# Minibinder mutations against a VOC family protein

The target is a VOC family protein from Alphaproteobacteria.

Target sequence: MSRIFGPVRQNGYVVRDIHAAMDHWINVMGVGPWFHLPDIKFDWFHHRGQPSGLRKAVSIAMAGDIQIELIQPLNDEPSLYKEFLDAGFEGLQHIAFHTDTFEETRAKALSAGYVVGQEGCIGGAGGHFCFLDTGQDRYPGTVIELSETSGFKKQVFEKLKAEAASWDGSNPIRKIG

Starting binder: VRYFDKNSPAFKKMTPSQQDQFLLFVYLFASRFRSGRRSDDDRRRAKREFKREIRKYLRAIFGDFDDDFDFDFDF

Predicted structure:
């Protein structure tokens, strides 16, 4: 585990076709079931300090204790996801950590030389997250997500693990909303 | 599968972002109603447990709230 961030909780992938990506993970990797949110809403979202109207589709599944997140941007609004795709990449874009001491942990990361690449809030109070860009000033290729954890996010995470542990391969994609 | 009326007052008071998270929560915690037949007693117990979980979630979003904001779940 990181001495700053704790254990890794999620590997985040940015893709151009989220349904093709889910098919790959289901049929080749044997990972599922997938919970698909076709159009995620933010309470607010900023890219590099500026408001962004990003819309994205998201699918989540558990690979043991690690959540796999698939992300497809749905518009051309600024985001680190758009930067990744515009650079010609698809695939693993970030690793994520959860914290119940969000502001303290964020401040520690900034003191260590991380820069906030994007941040926002999902689900109201206690739904803060930030993406820490290690960019050109540090070793390349590392994007860290830090997400605030509430008791209900922990319960959802454990429920997702239980769904994966009991999954027989049926109904592999579960649309939410 | 839809478990409640999206026109409910409590759901409409949520922001769109809160609605996304609530729908995921409801789906995951209603899993006990998607599998096999249950006895009437088991189903009633499952409904009570589910409603308790939902009320805790609503209290986290809204704080103290009127009982008139409860959901009418369809299982």
């Amino acid at each position: 585990m990181s001495r700053i961030f704790g254990p890794v909780r999620q590997n985040g992938y940015v893709v151009r076709d989220i349904h093709a990506a889910m098919d790959h993970w289901i049929n080749v990797m044997g990972v599922g079931p997938w919970f698909h949110l076709p159009d995620i809403k933010f309470d607010w979202f900023h890219h590099r300090g500026q408001p962004s109207g990003l819309r994205k589709a998201v699918s989540i599944a558990m690979a043991g204790d690690i959540q796999i997140e698939l992300i497809q941007p749905l518009n051309d609004e600024p985001s680190l996801y758009k930067e990744f795709l515009d650079a010609g990449f698809e695939g693993l874009q970030h690793i994520a950590f959860h914290t119940d001491t969000f502001e303290e942990t964020r401040a520690k990361a900034l003191s260590a030389g991380y820069v906030v690449g994007q941040e926002g809030c999902i689900g109201g109070a206690g739904g803060h997250f930030c993406f820490l860009d290690t960019g050109q000033d540090r070793y390349p290729g590392t994007v860290i997500e830090l997400s605030e954890t509430s008791g209900f996010k922990k319960q959802v995470f454990e429920k997702l693990k239980a769904e994966a542990a009991s999954w027989d391969g049926s109904n592999p994609i579960r649309k939410i909303g | 599968v839809r478990y409640f009326d999206k026109n409910s007052p409590a759901f409409k008071k949520m922001t769109p972002s809160q609605q996304d998270q609530f729908l995921l929560f409801v789906y995951l915690f209603a899993s006990r109603f998607r599998s096999g037949r249950r006895s009437d007693d088991d189903r009633r117990r499952a409904k009570r447990e589910f409603k308790r979980e939902i009320r805790k979630y609503l209290r986290a979003i809204f704080g103290d709230f009127d009982d008139d904001f409860d959901f009418d779940f369809d299982f």

All structures and binding effects described here are computed predictions, not experimental findings.

## Y57E

Binder Tyr57, in helix 3, rests against target Phe152. For binding to the target, Y57E is predicted to be detrimental. Glu57 only grazes target Gln155, and binder Ala60 also loses Phe152, although binder Phe22 picks it up. A charged side chain is probably poor cover for this aromatic ring.

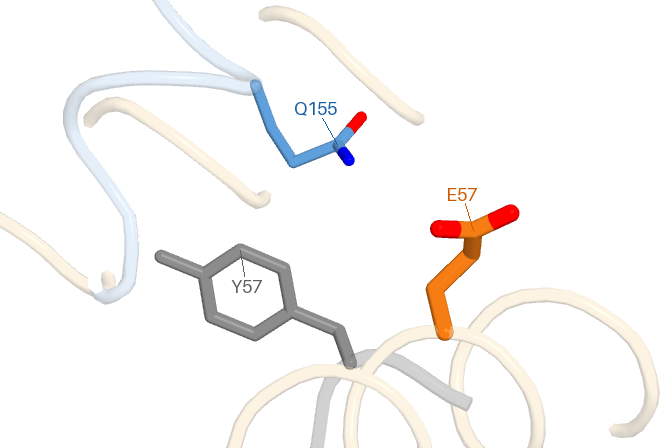
Y57E near target Gln155, with the old binder laid onto the new pose (old side chain gray, new orange, target residues blue). Here and below, any dashes link polar atoms that lie close in one sampled model; some don't hold up in repeat predictions, and the text doesn't count them.

## Q21I, Y27L, Y57V and A60V

In helix 2, binder Gln21 touches target Ile122, and Tyr27 lies on target Phe35, Arg174 and Ile176. Binder Tyr57 and Ala60 both meet target Phe152. With these mutations in place, predicted binding falls. Ile21 and Val60 reach Phe152, but Val57 leaves it, and Leu27 trades target Arg174 for Lys175. Losing the tyrosine contacts may outweigh the new packing.

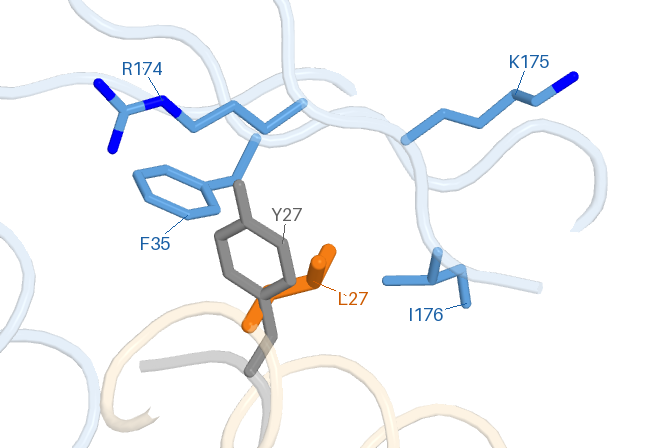
Y27L with target Phe35, Arg174, Lys175 and Ile176.

## F29A

Binder Phe29, in helix 2, packs against Gln155, Val156 and Lys159 of a target helix. Swapping in F29A is expected to make a stronger binder, and this variant becomes the baseline. Ala29 hardly reaches Lys159, which now lies against binder Phe25 and forms a salt bridge with binder Glu53. The ring was probably obstructing better partners for that lysine.

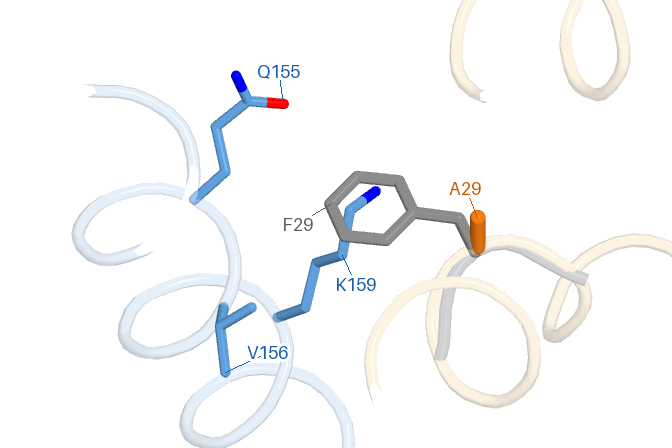
F29A with target Gln155, Val156 and Lys159.

## S17Y, Y27R, K56L and Y57Q

Binder Ser17 hydrogen-bonds to the backbone of target Lys41 and Gly123 and nestles against Lys41 and Phe42. Binder Tyr27 covers target Phe35, Arg174 and Ile176, Tyr57 meets target Phe152, and Lys56 has no steady partner. The mutations greatly weaken predicted binding, and no reliable pose emerges. Tyrosine may be too large for the serine's niche, and Arg27 could repel target Arg174.

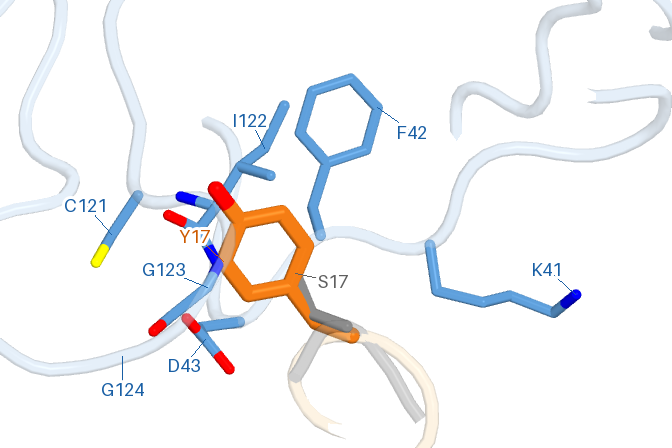
S17Y, with the variant laid onto the baseline pose, near target Lys41 to Asp43 and Cys121 to Gly124.

## Q18E, A29F, K47R and F62H

Binder Gln18 touches target Gly123 and Ala29 skims target Lys159, while Lys47 and Phe62 make no lasting contact. For this variant, predicted binding is much lower. Glu18 adds target Gly124 and Phe29 regains its old contacts, but binder Phe25 loses Lys159 and binder Arg34 loses its salt bridge to target Glu163. Reversing F29A plausibly accounts for part of the drop.

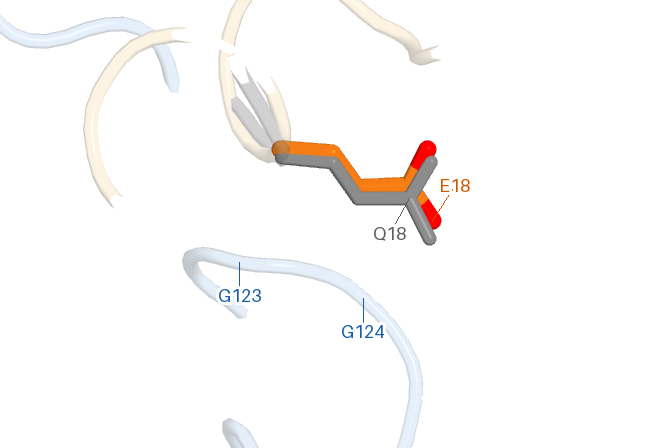
Q18E with target Gly123 and Gly124.

## P16G, F25L, E53K and K56R

Binder Pro16 leans on target Lys41, Phe25 and Glu53 share target Lys159, and Lys56 lacks a steady contact. Carrying these mutations, the binder is predicted to be severely impaired relative to the baseline. The model cannot place it with confidence. Lys53 would put a like charge beside Lys159, and glycine may loosen the start of helix 2.

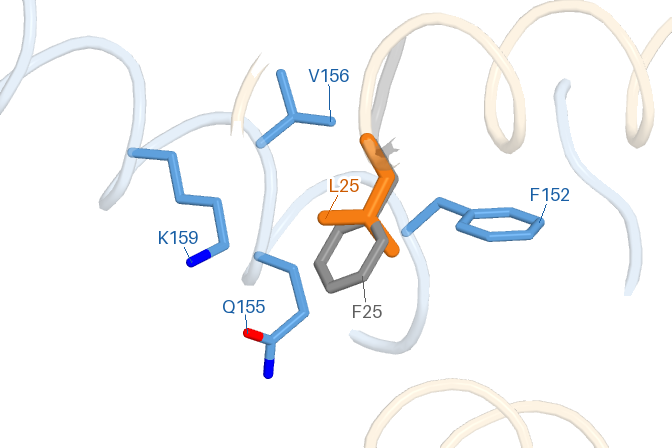
F25L with target Phe152, Gln155, Val156 and Lys159.

## P16Q, Q18M, R34I and E53T

Binder Pro16 and Gln18 touch target Lys41 and Gly123, respectively. Binder Arg34 pairs with target Glu163, though close to the like charge of target Arg174, and Glu53 pairs with target Lys159. For binding, this set is predicted to be strongly detrimental. Gln16 bonds to the backbone of target Asp39 and Met18 adds target Gly124, but binder Ser17 shifts from Lys41 and Phe42 toward target Asp43 and Ile122. Both salt bridges disappear, a likely cost.

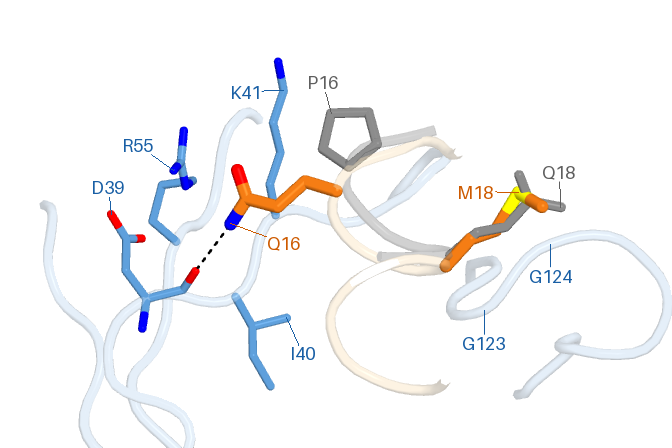
P16Q and Q18M with target Asp39 to Lys41, Arg55, Gly123 and Gly124.

## Q18E, L24T, F25L and S31L

Binder Gln18 meets target Gly123, Leu24 sits on target Phe35 and Ile176, Phe25 lies along target Lys159, and Ser31 brushes target Glu163. With these mutations in place, predicted binding falls sharply, leaving no dependable pose. Smaller side chains at 24 and 25 may thin the hydrophobic center of the interface.

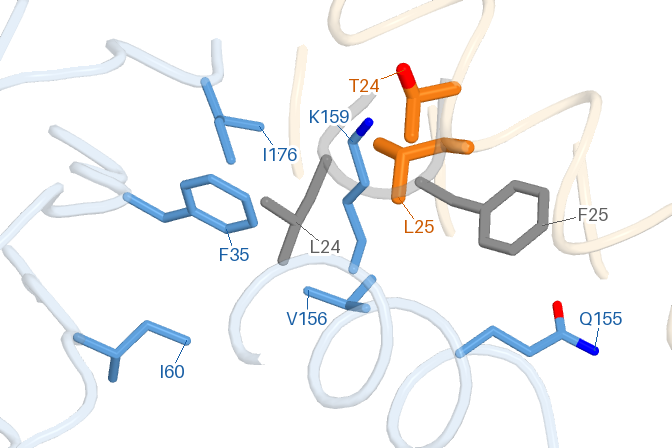
F25L and L24T with target Phe35, Ile60, Gln155, Val156, Lys159 and Ile176.

## P16M, Q18D, L23W and K56Y

Binder Pro16 and Gln18 contact target Lys41 and Gly123, Leu23 just reaches target Ile176 and Gly177, and Lys56 has no regular partner. Swapping in this set is expected to leave a far weaker binder. Its placement is uncertain, so contacts cannot explain the result, though tryptophan might crowd the end of the target chain.

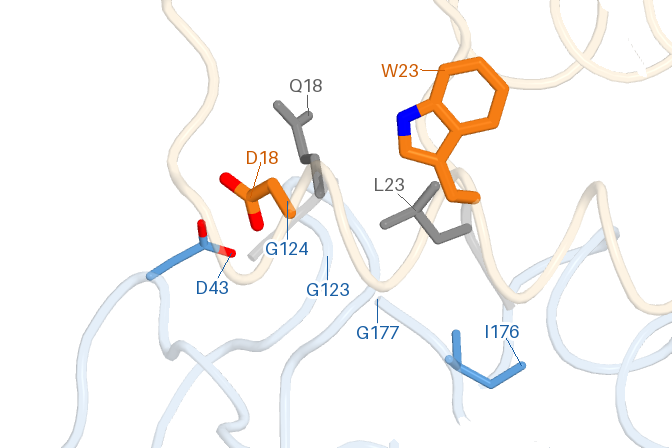
L23W and Q18D, with the variant laid onto the baseline pose, near target Asp43, Gly123, Gly124, Ile176 and Gly177.

## T15K, D20E, Y27Q and L28Y

Binder Thr15 hydrogen-bonds to target Asp43, and Asp20 to the backbone of target Lys41. Binder Tyr27 covers target Phe35, Arg174 and Ile176, while Leu28 fits among target Phe35, Val156, Lys159 and Leu160. These mutations weaken modelled binding drastically, and no convincing pose remains. Tyr28 may overfill its site, and longer side chains at 15 and 20 could misalign the hydrogen bonds.

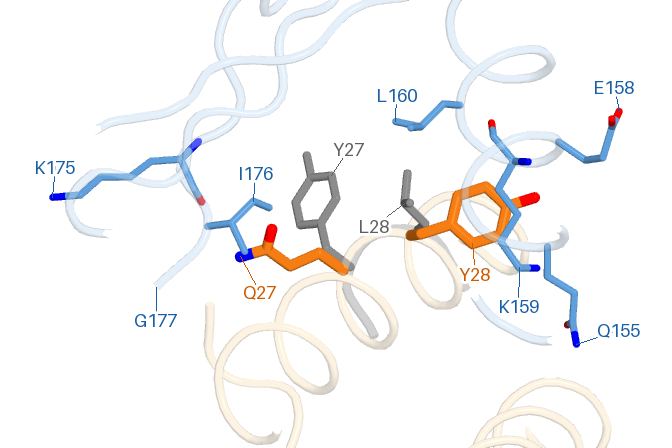
L28Y and Y27Q, with the variant laid onto the baseline pose, near target Gln155, Glu158 to Leu160 and Lys175 to Gly177.

## Q18H, Q21F, A29V and R34M

Binder Gln18 and Gln21 touch target Gly123 and Ile122, Ala29 skims target Lys159, and Arg34 pairs with target Glu163. For this variant, predicted binding is far lower. His18 adds target Gly124, Phe21 moves to target Gly123, Lys153 and Val156, and Val29 presses on Lys159. Met34 has no steady partner, binder Glu53 loses its salt bridge, and binder Asp20 loses its bond to target Lys41. The extra packing apparently cannot replace these polar links.

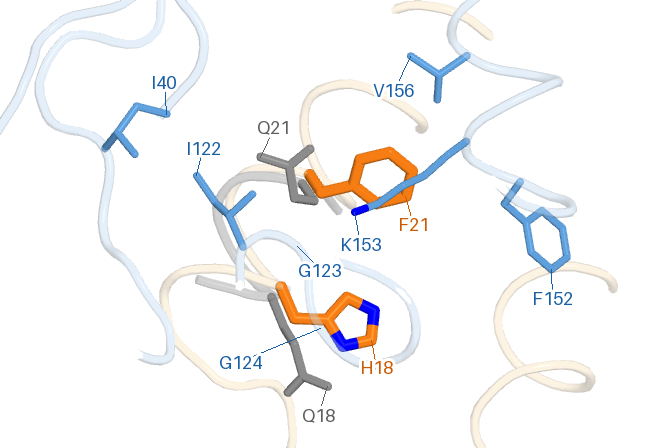
Q21F and Q18H with target Ile40, Ile122 to Gly124, Phe152, Lys153 and Val156.

## T15S, L23Y, L28H and Y57F

Binder Thr15 bonds to target Asp43, Leu23 grazes target Ile176 and Gly177, Leu28 occupies the site between target Phe35 and Leu160, and Tyr57 meets target Phe152. Carrying these mutations, the binder is predicted to bind much less well than the baseline, without a trustworthy pose. T15S and Y57F are conservative, so polar His28 in a largely hydrophobic site is a likelier culprit, though this is not isolated.

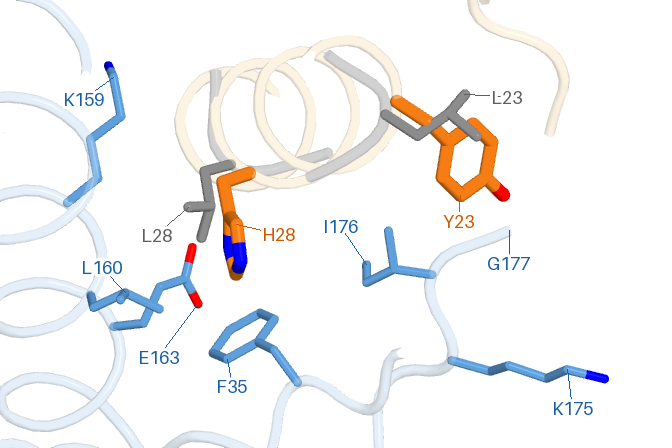
L28H and L23Y, with the variant laid onto the baseline pose, near target Phe35, Lys159, Leu160, Glu163 and Lys175 to Gly177.

## P16E, L24F, L28V and K56S

Binder Pro16 touches target Lys41, and Lys56 has no steady contact. Binder Leu24 and Leu28 share target Phe35, with Leu24 also on Ile176 and Leu28 on Val156, Lys159 and Leu160. For binding, the combination is predicted to be highly detrimental. Glu16 keeps Lys41, Ser56 reaches target Phe152, and Phe24 spreads onto target Leu37, Ile60 and Val156. However, Val28 loses Val156 and binder Phe25 leaves Lys159, suggesting a poorer central fit despite the added contacts.

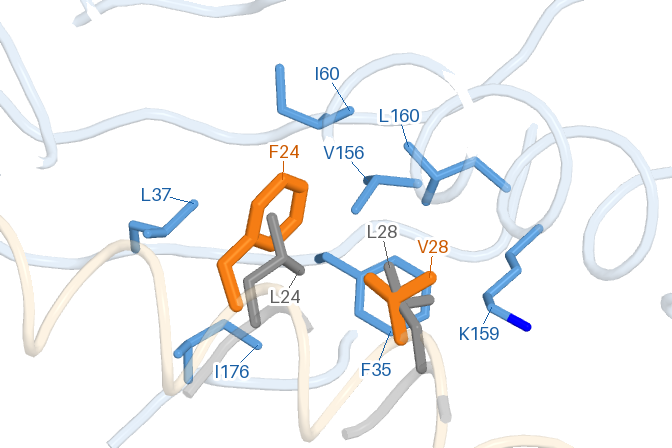
L24F and L28V with target Phe35, Leu37, Ile60, Val156, Lys159, Leu160 and Ile176.

## P16E

Binder Pro16 sits at the start of helix 2, against target Lys41. With P16E alone in place, predicted binding stays about level, and the baseline is kept. Glu16 lies against Lys41 without forming a salt bridge. The previous variant's loss therefore probably comes from its other mutations.

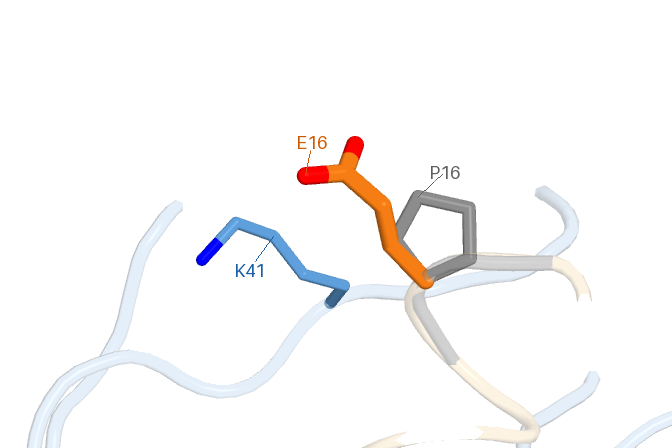
P16E with target Lys41.

## S17Q, Q21T, F25R and Y27T

Binder Ser17 bonds to the backbone of target Lys41 and Gly123, Gln21 touches target Ile122, Phe25 lies along target Lys159, and Tyr27 covers target Phe35, Arg174 and Ile176. Swapping in these mutations is expected to give a much weaker binder. No pose is well supported. Gln17 may not fit between the target loops, Arg25 would face a like charge, and Thr27 offers little packing surface.

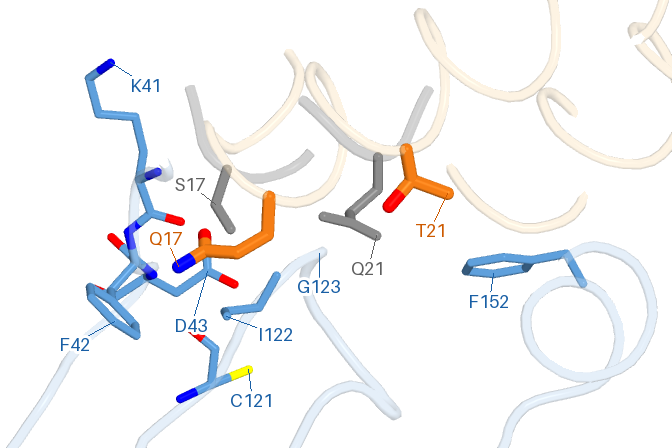
S17Q and Q21T, with the variant laid onto the baseline pose, near target Lys41 to Asp43, Cys121 to Gly123 and Phe152.

## Q21A, S31A, G63P and D72G

Binder Gln21 touches target Ile122 and Ser31 brushes target Glu163, while loop residues Gly63 and Asp72 make no steady contact. The set has essentially no effect on predicted binding and is not carried forward. Ala21 only grazes target Gly123, Ala31 stays near Glu163, and the loop positions remain unengaged. These side chains seem to contribute little, unless their effects cancel.

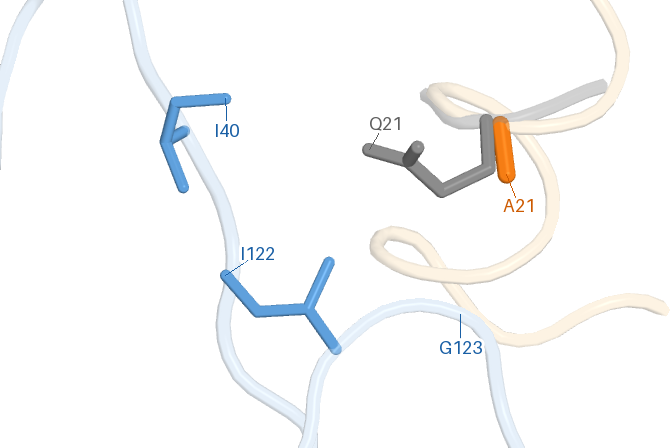
Q21A with target Ile40, Ile122 and Gly123.

## F33L, Y57V, A60E and F69E

Binder Tyr57 and Ala60 pack against target Phe152, whereas Phe33 and Phe69 have no steady target partner. For this variant, predicted binding is higher, and it becomes the baseline. Leu33 and Glu69 stay unengaged. Val57 keeps Phe152, unlike in the earlier Y57V combination, and Glu60 rests on target Gly151 and hydrogen-bonds to the Phe152 backbone. In helix 2, binder Gln21, Leu24 and Phe25 gain target Phe152, Val156 and Gln155, respectively. Glu60 may cap the start of the target helix, but no mutation can be credited alone.

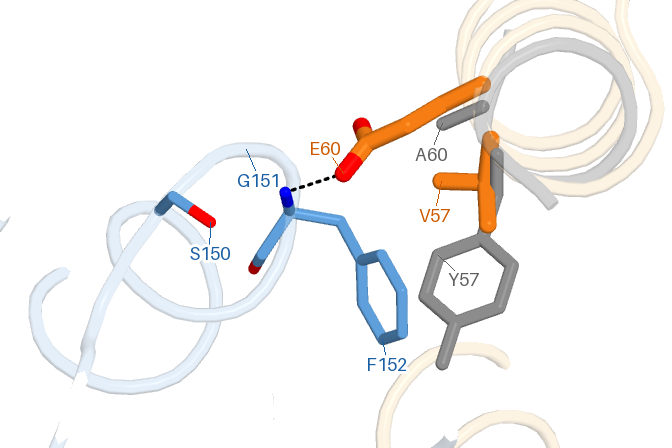
A60E and Y57V with target Ser150, Gly151 and Phe152.

## L28V

Binder Leu28 fits among target Phe35, Val156, Lys159 and Leu160. Carrying L28V, the binder is predicted to be severely impaired relative to the baseline. Val28 no longer reaches Val156, binder Tyr27 loses target Arg174, and the salt bridge from binder Arg34 to target Glu163 breaks. Valine, shorter and less suited to helices, probably underfills the site, which may also help explain the earlier L28V combination.

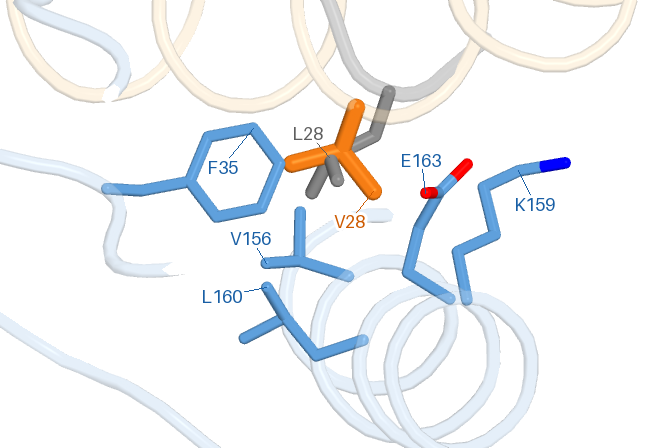
L28V with target Phe35, Val156, Lys159, Leu160 and Glu163.

## The best design

The best design carries F29A, F33L, Y57V, A60E and F69E. It is predicted to bind far better than the starting binder, with a confidently modelled interface.

Final binder: VRYFDKNSPAFKKMTPSQQDQFLLFVYLAASRLRSGRRSDDDRRRAKREFKREIRKVLREIFGDFDDDEDFDFDF

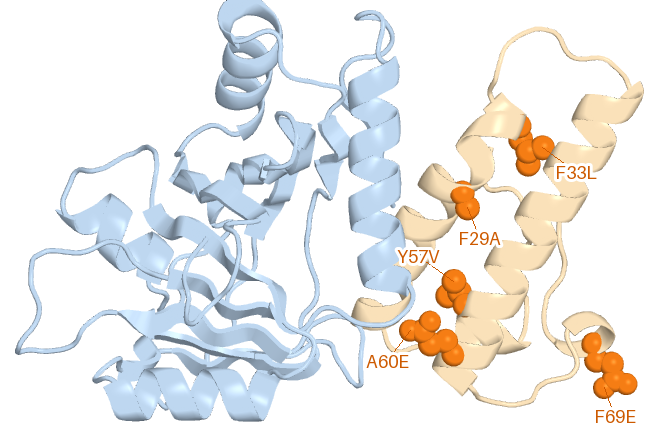
The final complex, with the target pale blue, the binder pale orange and side chains that differ from the start as orange spheres.

## What the target wants from a binder

The predictions favor a helix that lays Leu24, Phe25, Tyr27 and Leu28 across target Phe35, Ile176 and the helix running from Phe152 to Leu160. Leucine at binder position 28 has direct support, as does a small residue at 29, which appears to open target Lys159 to binder Phe25 and Glu53.

Around this center, they favor short polar side chains at binder positions 15, 17 and 20 for hydrogen bonds to the target loops, and arginine at 34 opposite target Glu163. Target Phe152 is best served by nonpolar binder residues at 57 and 61, with Glu60 bonding to its backbone. These preferences rest mostly on combined mutations and modelled contacts. Binder position 16 tolerates glutamate, and 21 and 31 appear to accept alanine.

The predictions argue against valine at binder position 28, phenylalanine at 29 and glutamate at 57. More tentatively, they disfavor bulk at 17, positive charge facing target Lys159, and trading salt bridges or backbone hydrogen bonds for extra hydrophobic contact.